The target is a bacterial calcium-binding protein.

Target sequence: MQAVLVDVEPDDEIAAFETWSEHLKKVLSFPFNAKVAEFQETGPLRTDEQVTLEGITSVEDLYGILVKVKHERRGYDFPLCDLEATDSKSPNYGFLRNYVVWFANR

Starting antibody Fv, numbered sequentially along its heavy (H:) and light (L:) chains: VH: EVQLQQSGAELVRAGSSVKMSCKASGYTSTRLYINWVKQRPGQGLEWIGYIDLQRGRTKYNEKFKGKTTLTVDKSSSTAYMQLRSLTSEDSAVYFCARQMPPVHFGGLDYWGQGTTLTVSS VL: DIQMTQTTSSLSASLGDRVTISCRASQDIDDKLNWYQQKPDGTVSLLIYYSDRLYSGVPSRFSGSGSGTDYSLTISNLEQEDIATYFCQQSESYPVTFGGGTKLEIK

Co-folded model of the target and the binder:
């Protein structure tokens, strides 16, 4: 986590999200399966729903990294910080978990 | 239930400034964008920009940069929009509206009642 | 900027009719299309989000469809309370943009 943000000012969240996005594009292997791990106030996806992550799409101010997810034949852009990989033995699990932990404590 | 209460109608002289408010209540998410939308009489809707209530970060439609300043008072959950150097083109109804979380799934799901601004010469 | 076009600026229909309001984007917006209703008193409400998702509390006689650049709002079994102006809006890219609106009147 600290190594990912070596040259980023601590209070520059946009630069941090972009740096995380560049890192995760290199280390995550798409596609992979995940579930919605956080409460969803609205929208078609709810906690514990299974999705397939297909790739990083963009960065947003409050939601951070967005990813393309597929659920029941439909694609959505969705906050990566609300997702957990389902295969805990995959390298994807740890890389995603590191981002999610950093996002929660930012 | 989410509610957005906007300040009352304004009648102001050209060349002056005005600041209107939008008080948010009844929400459960901390990830909340307040958007501002302009509607001139007989015309459609123009997006001005948003401000997040948590961090005060803004995004502006380029057309409204220099005209508008968005701010927030976190302690009262109130967003503000200031319009400067007013002209007759600024006469409109201004809405605030909540951006539906998560942002990529939705639009503006709760709207304030609108604040009517009339700019006199 | 993505331009949103509603070519029909007004239409008249009878109670009980099925009406369809069209919206076209200047480029693919990946189903990120919302529909709003503005009542004569100025009140604005979200009807449909993400092209075809009905917002909570909206009557089931409203539905959305479309993909790519072409989208539609359908109102079945038209009621008096449906007198309003209907706007589409894209959320694919900033600045988010609205269609010019379609005013619906009951004959």
């Amino acid at each position: 986590m600290q190594a990912v943000l070596v040259d980023v000012e601590p209070d520059d969240e946009i630069a941090a999200f972009e740096t995380w996005s560049e890192h995760l594009k290199k280390v995550l292997s798409f596609p992979f399966n995940a579930k919605v791990a956080e409460f969803q106030e609205t929208g078609p996806l709810r906690t514990d729903e299974q999705v397939t992550l297909e790739g990083i799409t963009s960065v947003e101010d409050l939601y951070g990294i967005l990813v393309k997810v597929k659920h029941e034949r439909r694609g959505y852009d969705f906050p990566l910080c609300d997702l957990e990989a389902t295969d805990s033995k995959s390298p994807n699990y740890g890389f995603l978990r590191n981002y999610v932990v950093w996002f929660a404590n930012r | 239930e989410v509610q957005l209460q906007q300040s009352g109608a304004e009648l102001v002289r050209a060349g002056s400034s005005v600041k209107m408010s939008c008080k948010a209540s009844g929400y459960t998410s901390t990830r909340l964008y307040i958007n501002w939308v302009k509607q001139r009489p007989g015309q459609g809707l123009e997006w001005i920009g948003y401000i997040d209530l948590q961090r005060g970060r803004t995004k502006y439609n380029e057309k409204f940069k220099g005209k508008t300043t968005l701010t927030v008072d976190k302690s009262s959950s109130t967003a503000y929009m200031q319009l400067r150097s007013l002209t007759s083109e600024d006469s409109a109804v201004y809405f605030c509206a909540r951006q539906m979380p998560p942002v990529h799934f939705g639009g503006l799901d709760y709207w304030g009642q609108g604040t009517t601004l009339t700019v006199s010469s | 900027d993505i331009q949103m076009t509603q070519t029909t600026s007004s239409l008249s229909a009878s109670l009980g009719d099925r009406v369809t309001i069209s919206c076209r984007a200047s480029q693919d917006i990946d189903d990120k299309l919302n529909w709003y209703q503005q009542k004569p008193d100025g009140t604005v409400s979200l009807l449909i989000y993400y092209s075809d998702r009905l917002y909570s509390g909206v009557p089931s006689r409203f539905s959305g469809s479309g993909s790519g650049t072409d989208y539609s709002l359908t109102i079945s079994n038209l009621e008096q309370e449906d007198i309003a102006t209907y706007f589409c809006q894209q959320s694919e890219s900033y600045p988010v943009t609205f269609g010019g609106g379609t005013k619906l009147e009951i004959k």

All structures and effects described here come from a predictive model rather than measurement, and real binding may differ.

The first step put phenylalanine in place of H:Arg31, and according to the prediction, this variant bound far worse than the starting design. The arginine had rested against the target's Leu62 and Tyr63 and formed a salt bridge with Asp82 (target residues carry no prefix). Phenylalanine cannot supply that charge, a plausible cause, although the variant could not be placed reliably on the target. The start remained the working design.

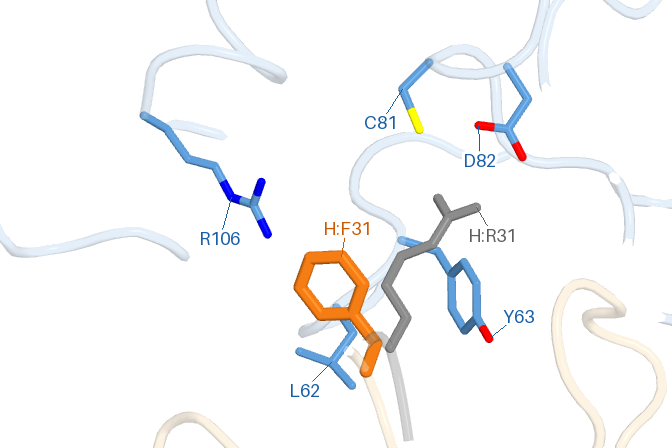
Phenylalanine (orange) in place of H:Arg31 (gray), laid onto the earlier pose, with target Leu62, Tyr63 and Asp82 in blue. In every panel, a dashed line is a polar contact in that particular model; the text counts only contacts that most of the models share.

The second step combined alanine in place of H:Pro101 with histidine in place of L:Arg53. Together they reinforced the modelled interaction, and both were kept. The proline's backbone hydrogen bond to Thr42 gave way to only faint contact. The histidine preserved a hydrogen bond to Tyr76, added packing against Pro44 and Tyr76, and removed a positive charge from beside Arg74. Less repulsion may have helped, but this step could not separate the edits.

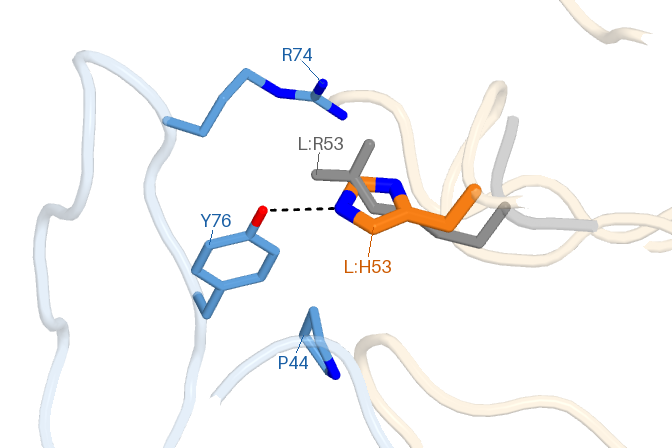
Histidine in place of L:Arg53, with target Pro44, Arg74 and Tyr76.

With phenylalanine in place of H:Val103, predicted affinity increased. The valine had only grazed Glu60, whereas the phenylalanine lay against Gly43, Pro44 and Tyr76. A broad aromatic ring probably suited this patch of exposed backbone and neighbouring rings. The edit joined the working design.

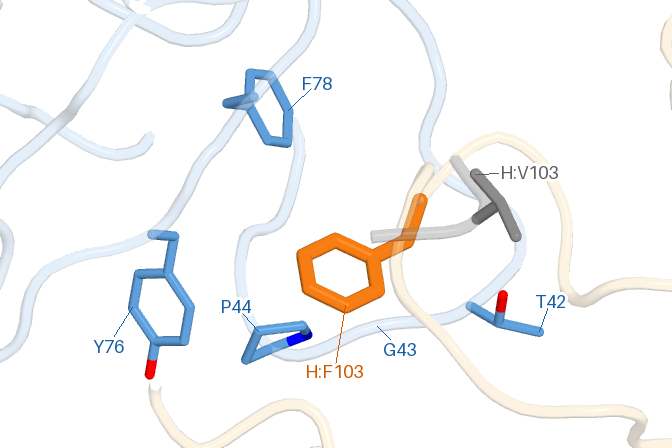
Phenylalanine in place of H:Val103, with the old binder laid onto the new pose near target Gly43, Pro44 and Tyr76.

Next came proline in place of H:Pro104's predecessor, H:His104, which was predicted to bind better than the working design. Histidine had hydrogen-bonded to Glu60 and touched Leu66. Proline instead nestled among Tyr63, Leu66, Asp77, Phe78 and Pro79, while H:Gln99 and the backbone of H:Met100 gained hydrogen bonds to Tyr63. Its compact ring seemed to fit this largely nonpolar pocket and may also have shaped the loop. It was carried forward.

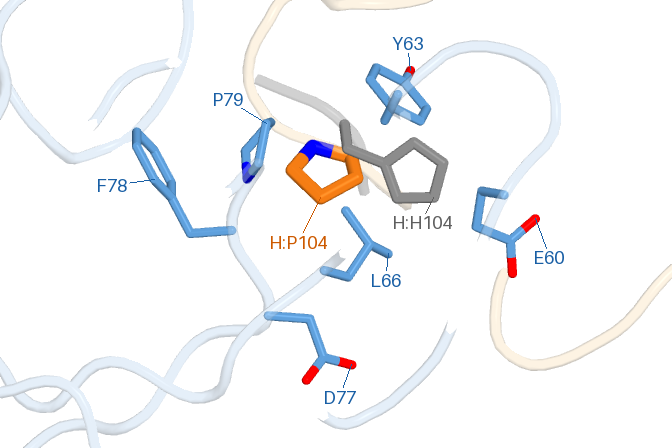
Proline in place of H:His104, with target Glu60, Tyr63, Leu66, Phe78 and Pro79.

Asparagine in place of H:Asp52 strengthened the computed interaction. The aspartate had just brushed Leu62, but the asparagine packed against Asp61 and hydrogen-bonded to it, presumably because a neutral amide can approach an acid that would repel aspartate. Nearby contacts shifted, with H:Tyr33 gaining a hydrogen bond to Glu60 and losing its packing against Tyr63. This edit was kept too.

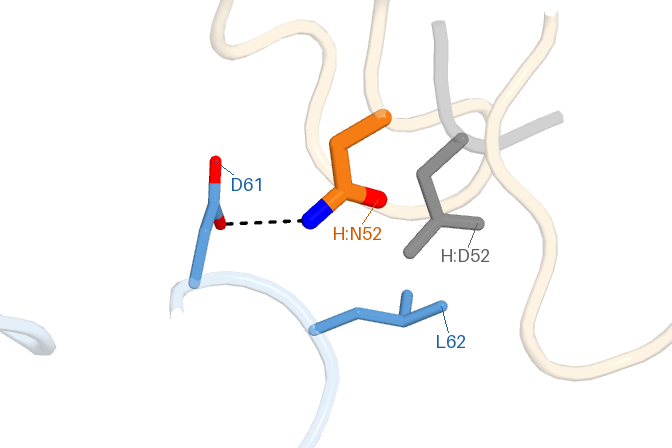
Asparagine in place of H:Asp52, with target Asp61 and Leu62.

With asparagine in place of L:Asp30, expected affinity stayed about the same. The aspartate had formed a salt bridge with Lys68 while sitting near the negative Asp77, and the asparagine made no lasting contact. Losing an attraction and a repulsion together may have evened out. The working design kept its aspartate.

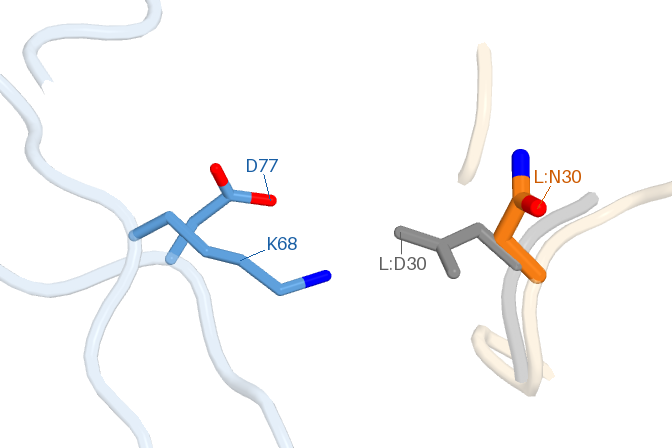
Asparagine in place of L:Asp30, with target Lys68 and Asp77.

The seventh step paired methionine in place of H:Pro102 with asparagine in place of H:Phe105. The variant was predicted to bind far worse and was dropped. Methionine traded the proline's contact with Gln40 for packing and a backbone hydrogen bond at Tyr63. Asparagine hardly reached Asp77, where phenylalanine had covered both it and Leu66, and H:Arg31 lost its salt bridge to Asp82. A looser loop, lost packing or both could have been responsible.

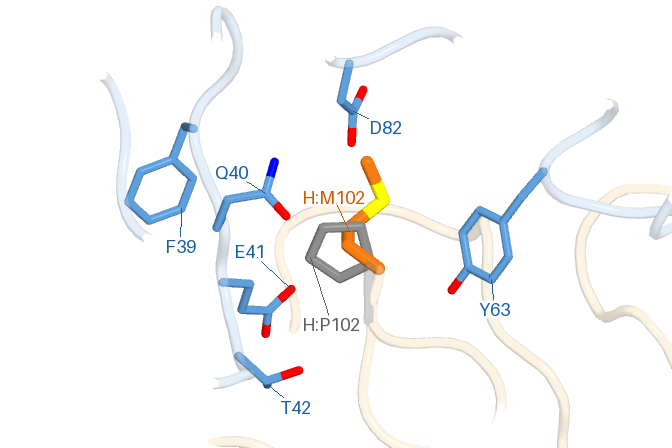
Methionine in place of H:Pro102, with target Gln40, Glu41, Tyr63 and Asp82.

Serine in place of H:Arg98, together with leucine in place of H:Pro104, severely undermined the modelled interaction. Serine gave up the salt bridge to Glu41, and leucine only skimmed the pocket that proline had filled, suggesting that nonpolar character alone was not enough to occupy it. H:Arg57 also lost its salt bridge to Glu13. Either edit could have done the damage, and neither was kept.

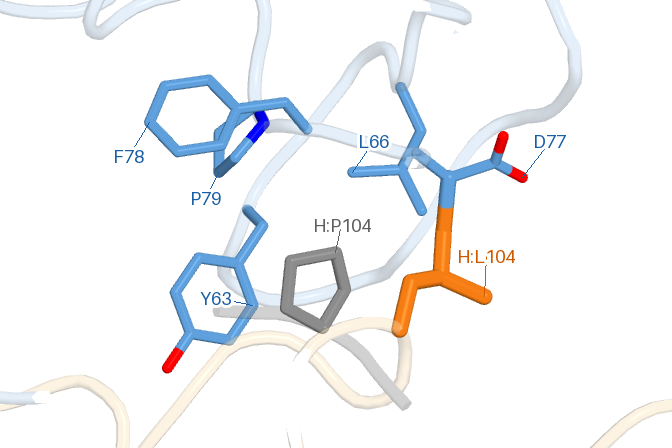
Leucine in place of H:Pro104, with target Tyr63, Leu66, Asp77, Phe78 and Pro79.

With leucine in place of H:Phe105, predicted affinity decreased. The leucine packed against Pro44, Tyr76 and Phe78 instead of Leu66 and Asp77. These new contacts apparently did not make up for what the flat aromatic ring had provided, and phenylalanine stayed.

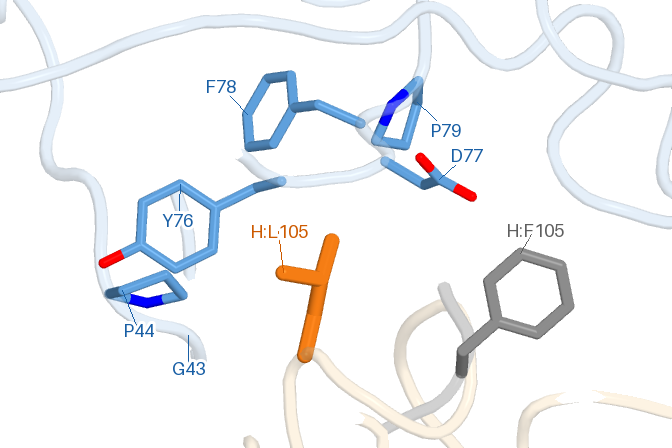
Leucine in place of H:Phe105, with the old binder laid onto the new pose near target Pro44, Tyr76, Asp77 and Phe78.

The tenth step put arginine in place of H:Asp109, and the prediction had it binding far worse than the working design. Both residues made only glancing contact around Thr42, so direct contacts did not explain the result. The charge reversal may have acted indirectly: H:Arg57 lost its bonds to Glu13 and the Asp61 backbone, and L:Lys32 ended up near the positive Lys68. The edit was discarded.

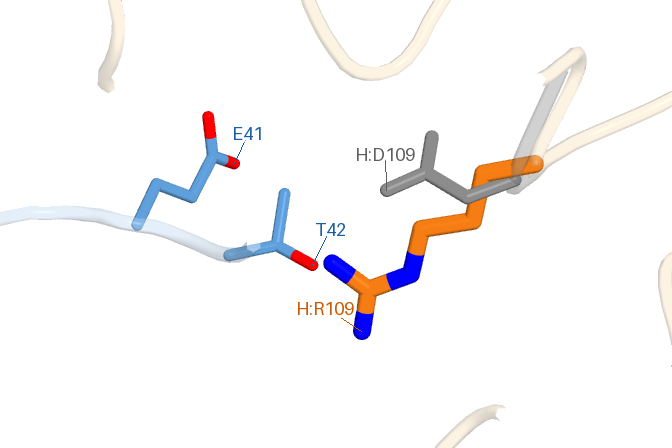
Arginine in place of H:Asp109, with target Glu41 and Thr42.

Lysine in place of H:Pro102 and threonine in place of L:Tyr50 together greatly weakened the computed interaction. The lysine gained a salt bridge to Asp82 and a hydrogen bond to the Phe39 backbone. The smaller threonine, however, lost the tyrosine's packing against Arg74 and its hydrogen bond to the Gly75 backbone, and H:Tyr33 let go of Glu60. The new polar contacts seemingly could not offset these losses, and the pair was set aside.

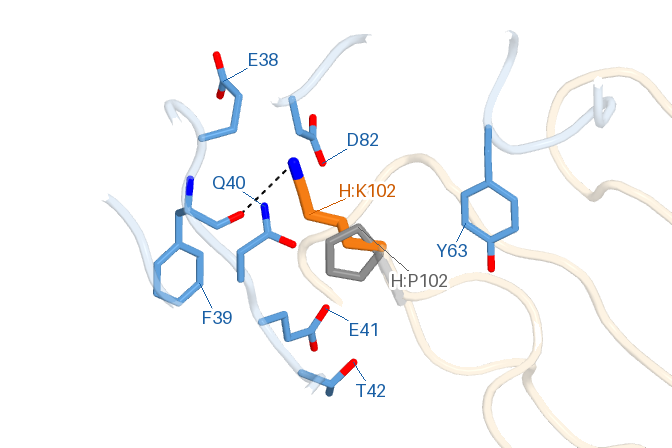
Lysine in place of H:Pro102, with target Phe39, Gln40 and Asp82.

With asparagine in place of H:Leu32, expected affinity was essentially maintained. Each side chain lay at the very edge of Leu62, which may explain the tolerance. H:Tyr50 gained a hydrogen bond to Asp61 and H:Gln54 gained contact with Leu62, but with no clear benefit, the working design was unchanged.

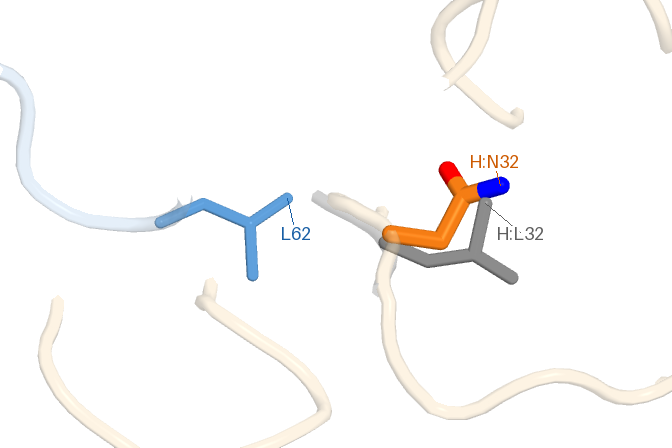
Asparagine in place of H:Leu32, with target Leu62.

The next variant carried histidine in place of H:Pro102 and serine in place of H:Phe103, and was predicted to bind far worse. Histidine hydrogen-bonded to the backbone of Phe39 and Glu41, but serine retained almost none of the ring's packing against Gly43, Pro44 and Tyr76. That fitted the earlier gain from phenylalanine, though losing the proline may also have mattered. Neither edit was kept.

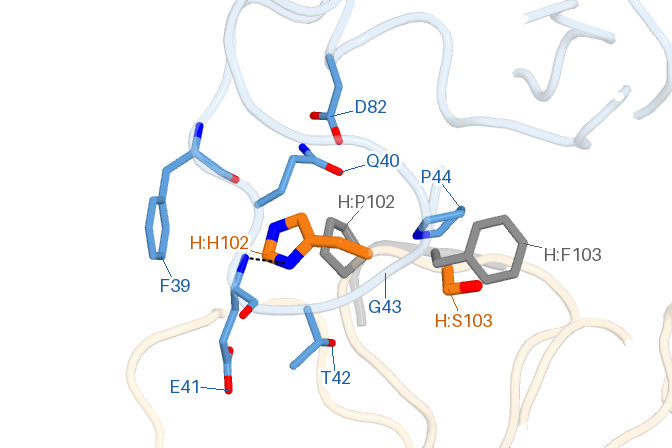
Histidine in place of H:Pro102 and serine in place of H:Phe103, with target Phe39, Gln40, Glu41, Gly43 and Pro44.

Proline in place of H:Ala101, a return to the starting residue, sharply undermined the modelled interaction. By now the alanine was hydrogen-bonded to Thr42, including a link from backbone to backbone. Proline kept a bond to Thr42 and touched Glu41 but lost that link, perhaps because it has no backbone NH to donate. Contacts with Asp61 also fell away. Alanine was favoured in its own right in this loop, and it stayed.

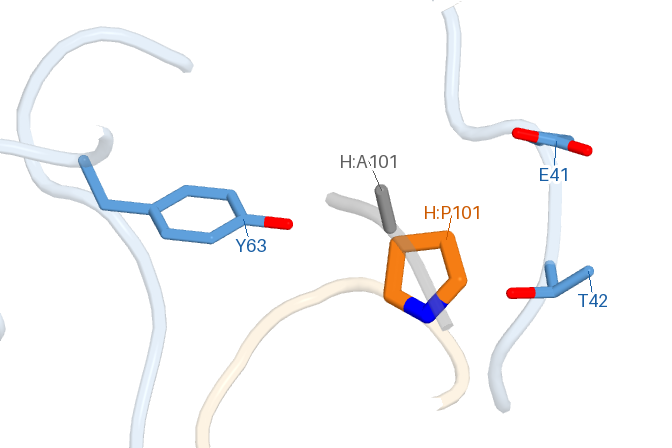
Proline in place of H:Ala101, with target Glu41, Thr42 and Tyr63.

With arginine in place of H:Phe105 and asparagine in place of H:Asp109, predicted affinity fell. Arginine exchanged packing against Leu66 and Asp77 for a salt bridge to Glu60, while H:Tyr33 lost its own hold on that glutamate. The asparagine, like the aspartate, scarcely met Thr42. Losing the ring was a plausible cause, as with the other edits at H:Phe105, but the asparagine could not be ruled out. The pair was dropped.

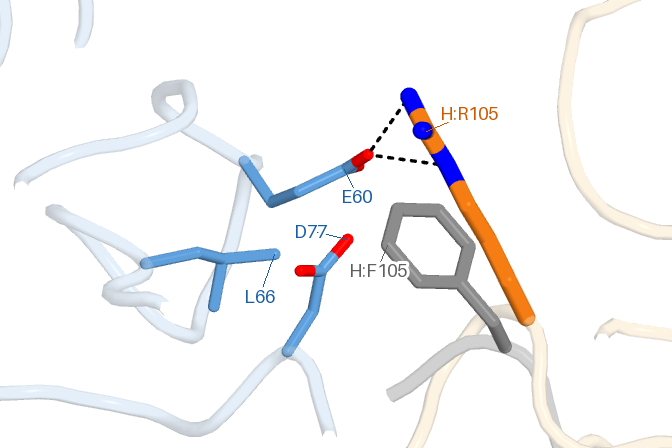
Arginine in place of H:Phe105, with target Glu60, Leu66 and Asp77.

The best design overall was therefore the one from the fifth step, carrying H:Asn52, H:Ala101, H:Phe103, H:Pro104 and L:His53. It was predicted to bind far better than the start, with a confidently modelled interface.

Final sequence: VH: EVQLQQSGAELVRAGSSVKMSCKASGYTSTRLYINWVKQRPGQGLEWIGYINLQRGRTKYNEKFKGKTTLTVDKSSSTAYMQLRSLTSEDSAVYFCARQMAPFPFGGLDYWGQGTTLTVSS VL: DIQMTQTTSSLSASLGDRVTISCRASQDIDDKLNWYQQKPDGTVSLLIYYSDHLYSGVPSRFSGSGSGTDYSLTISNLEQEDIATYFCQQSESYPVTFGGGTKLEIK

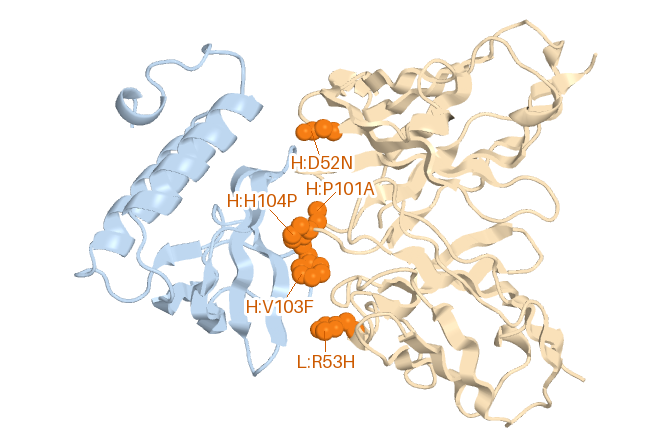
The final complex, with the target in pale blue, the binder in pale orange and side chains that differ from the start as orange spheres.

Against this target, the predictions favoured a closely fitted third heavy-chain loop: alanine at H:101 for backbone bonding to Thr42, an aromatic ring at H:103 against Gly43, Pro44 and Tyr76, proline at H:104 in the pocket around Tyr63 and Phe78, and phenylalanine at H:105 over Leu66 and Asp77. H:Pro102 also looked worth keeping, although it was only ever changed alongside another residue.

Around that core, they favoured complementary charge. H:Arg31 paired with Asp82, H:Arg98 with Glu41, H:Arg55 and H:Arg57 with Glu13, and L:Lys32 with Asp77, while light-chain aspartates met Lys68 and Arg74. A neutral amide at H:52 suited Asp61, and the rings of H:Tyr33, L:Tyr50 and L:His53 combined packing with hydrogen bonds, though none of those rings was tested alone. The predictions argued against removing the charge at H:31, restoring proline at H:101, placing arginine at H:109, or giving up well-seated rings in exchange for new polar contacts.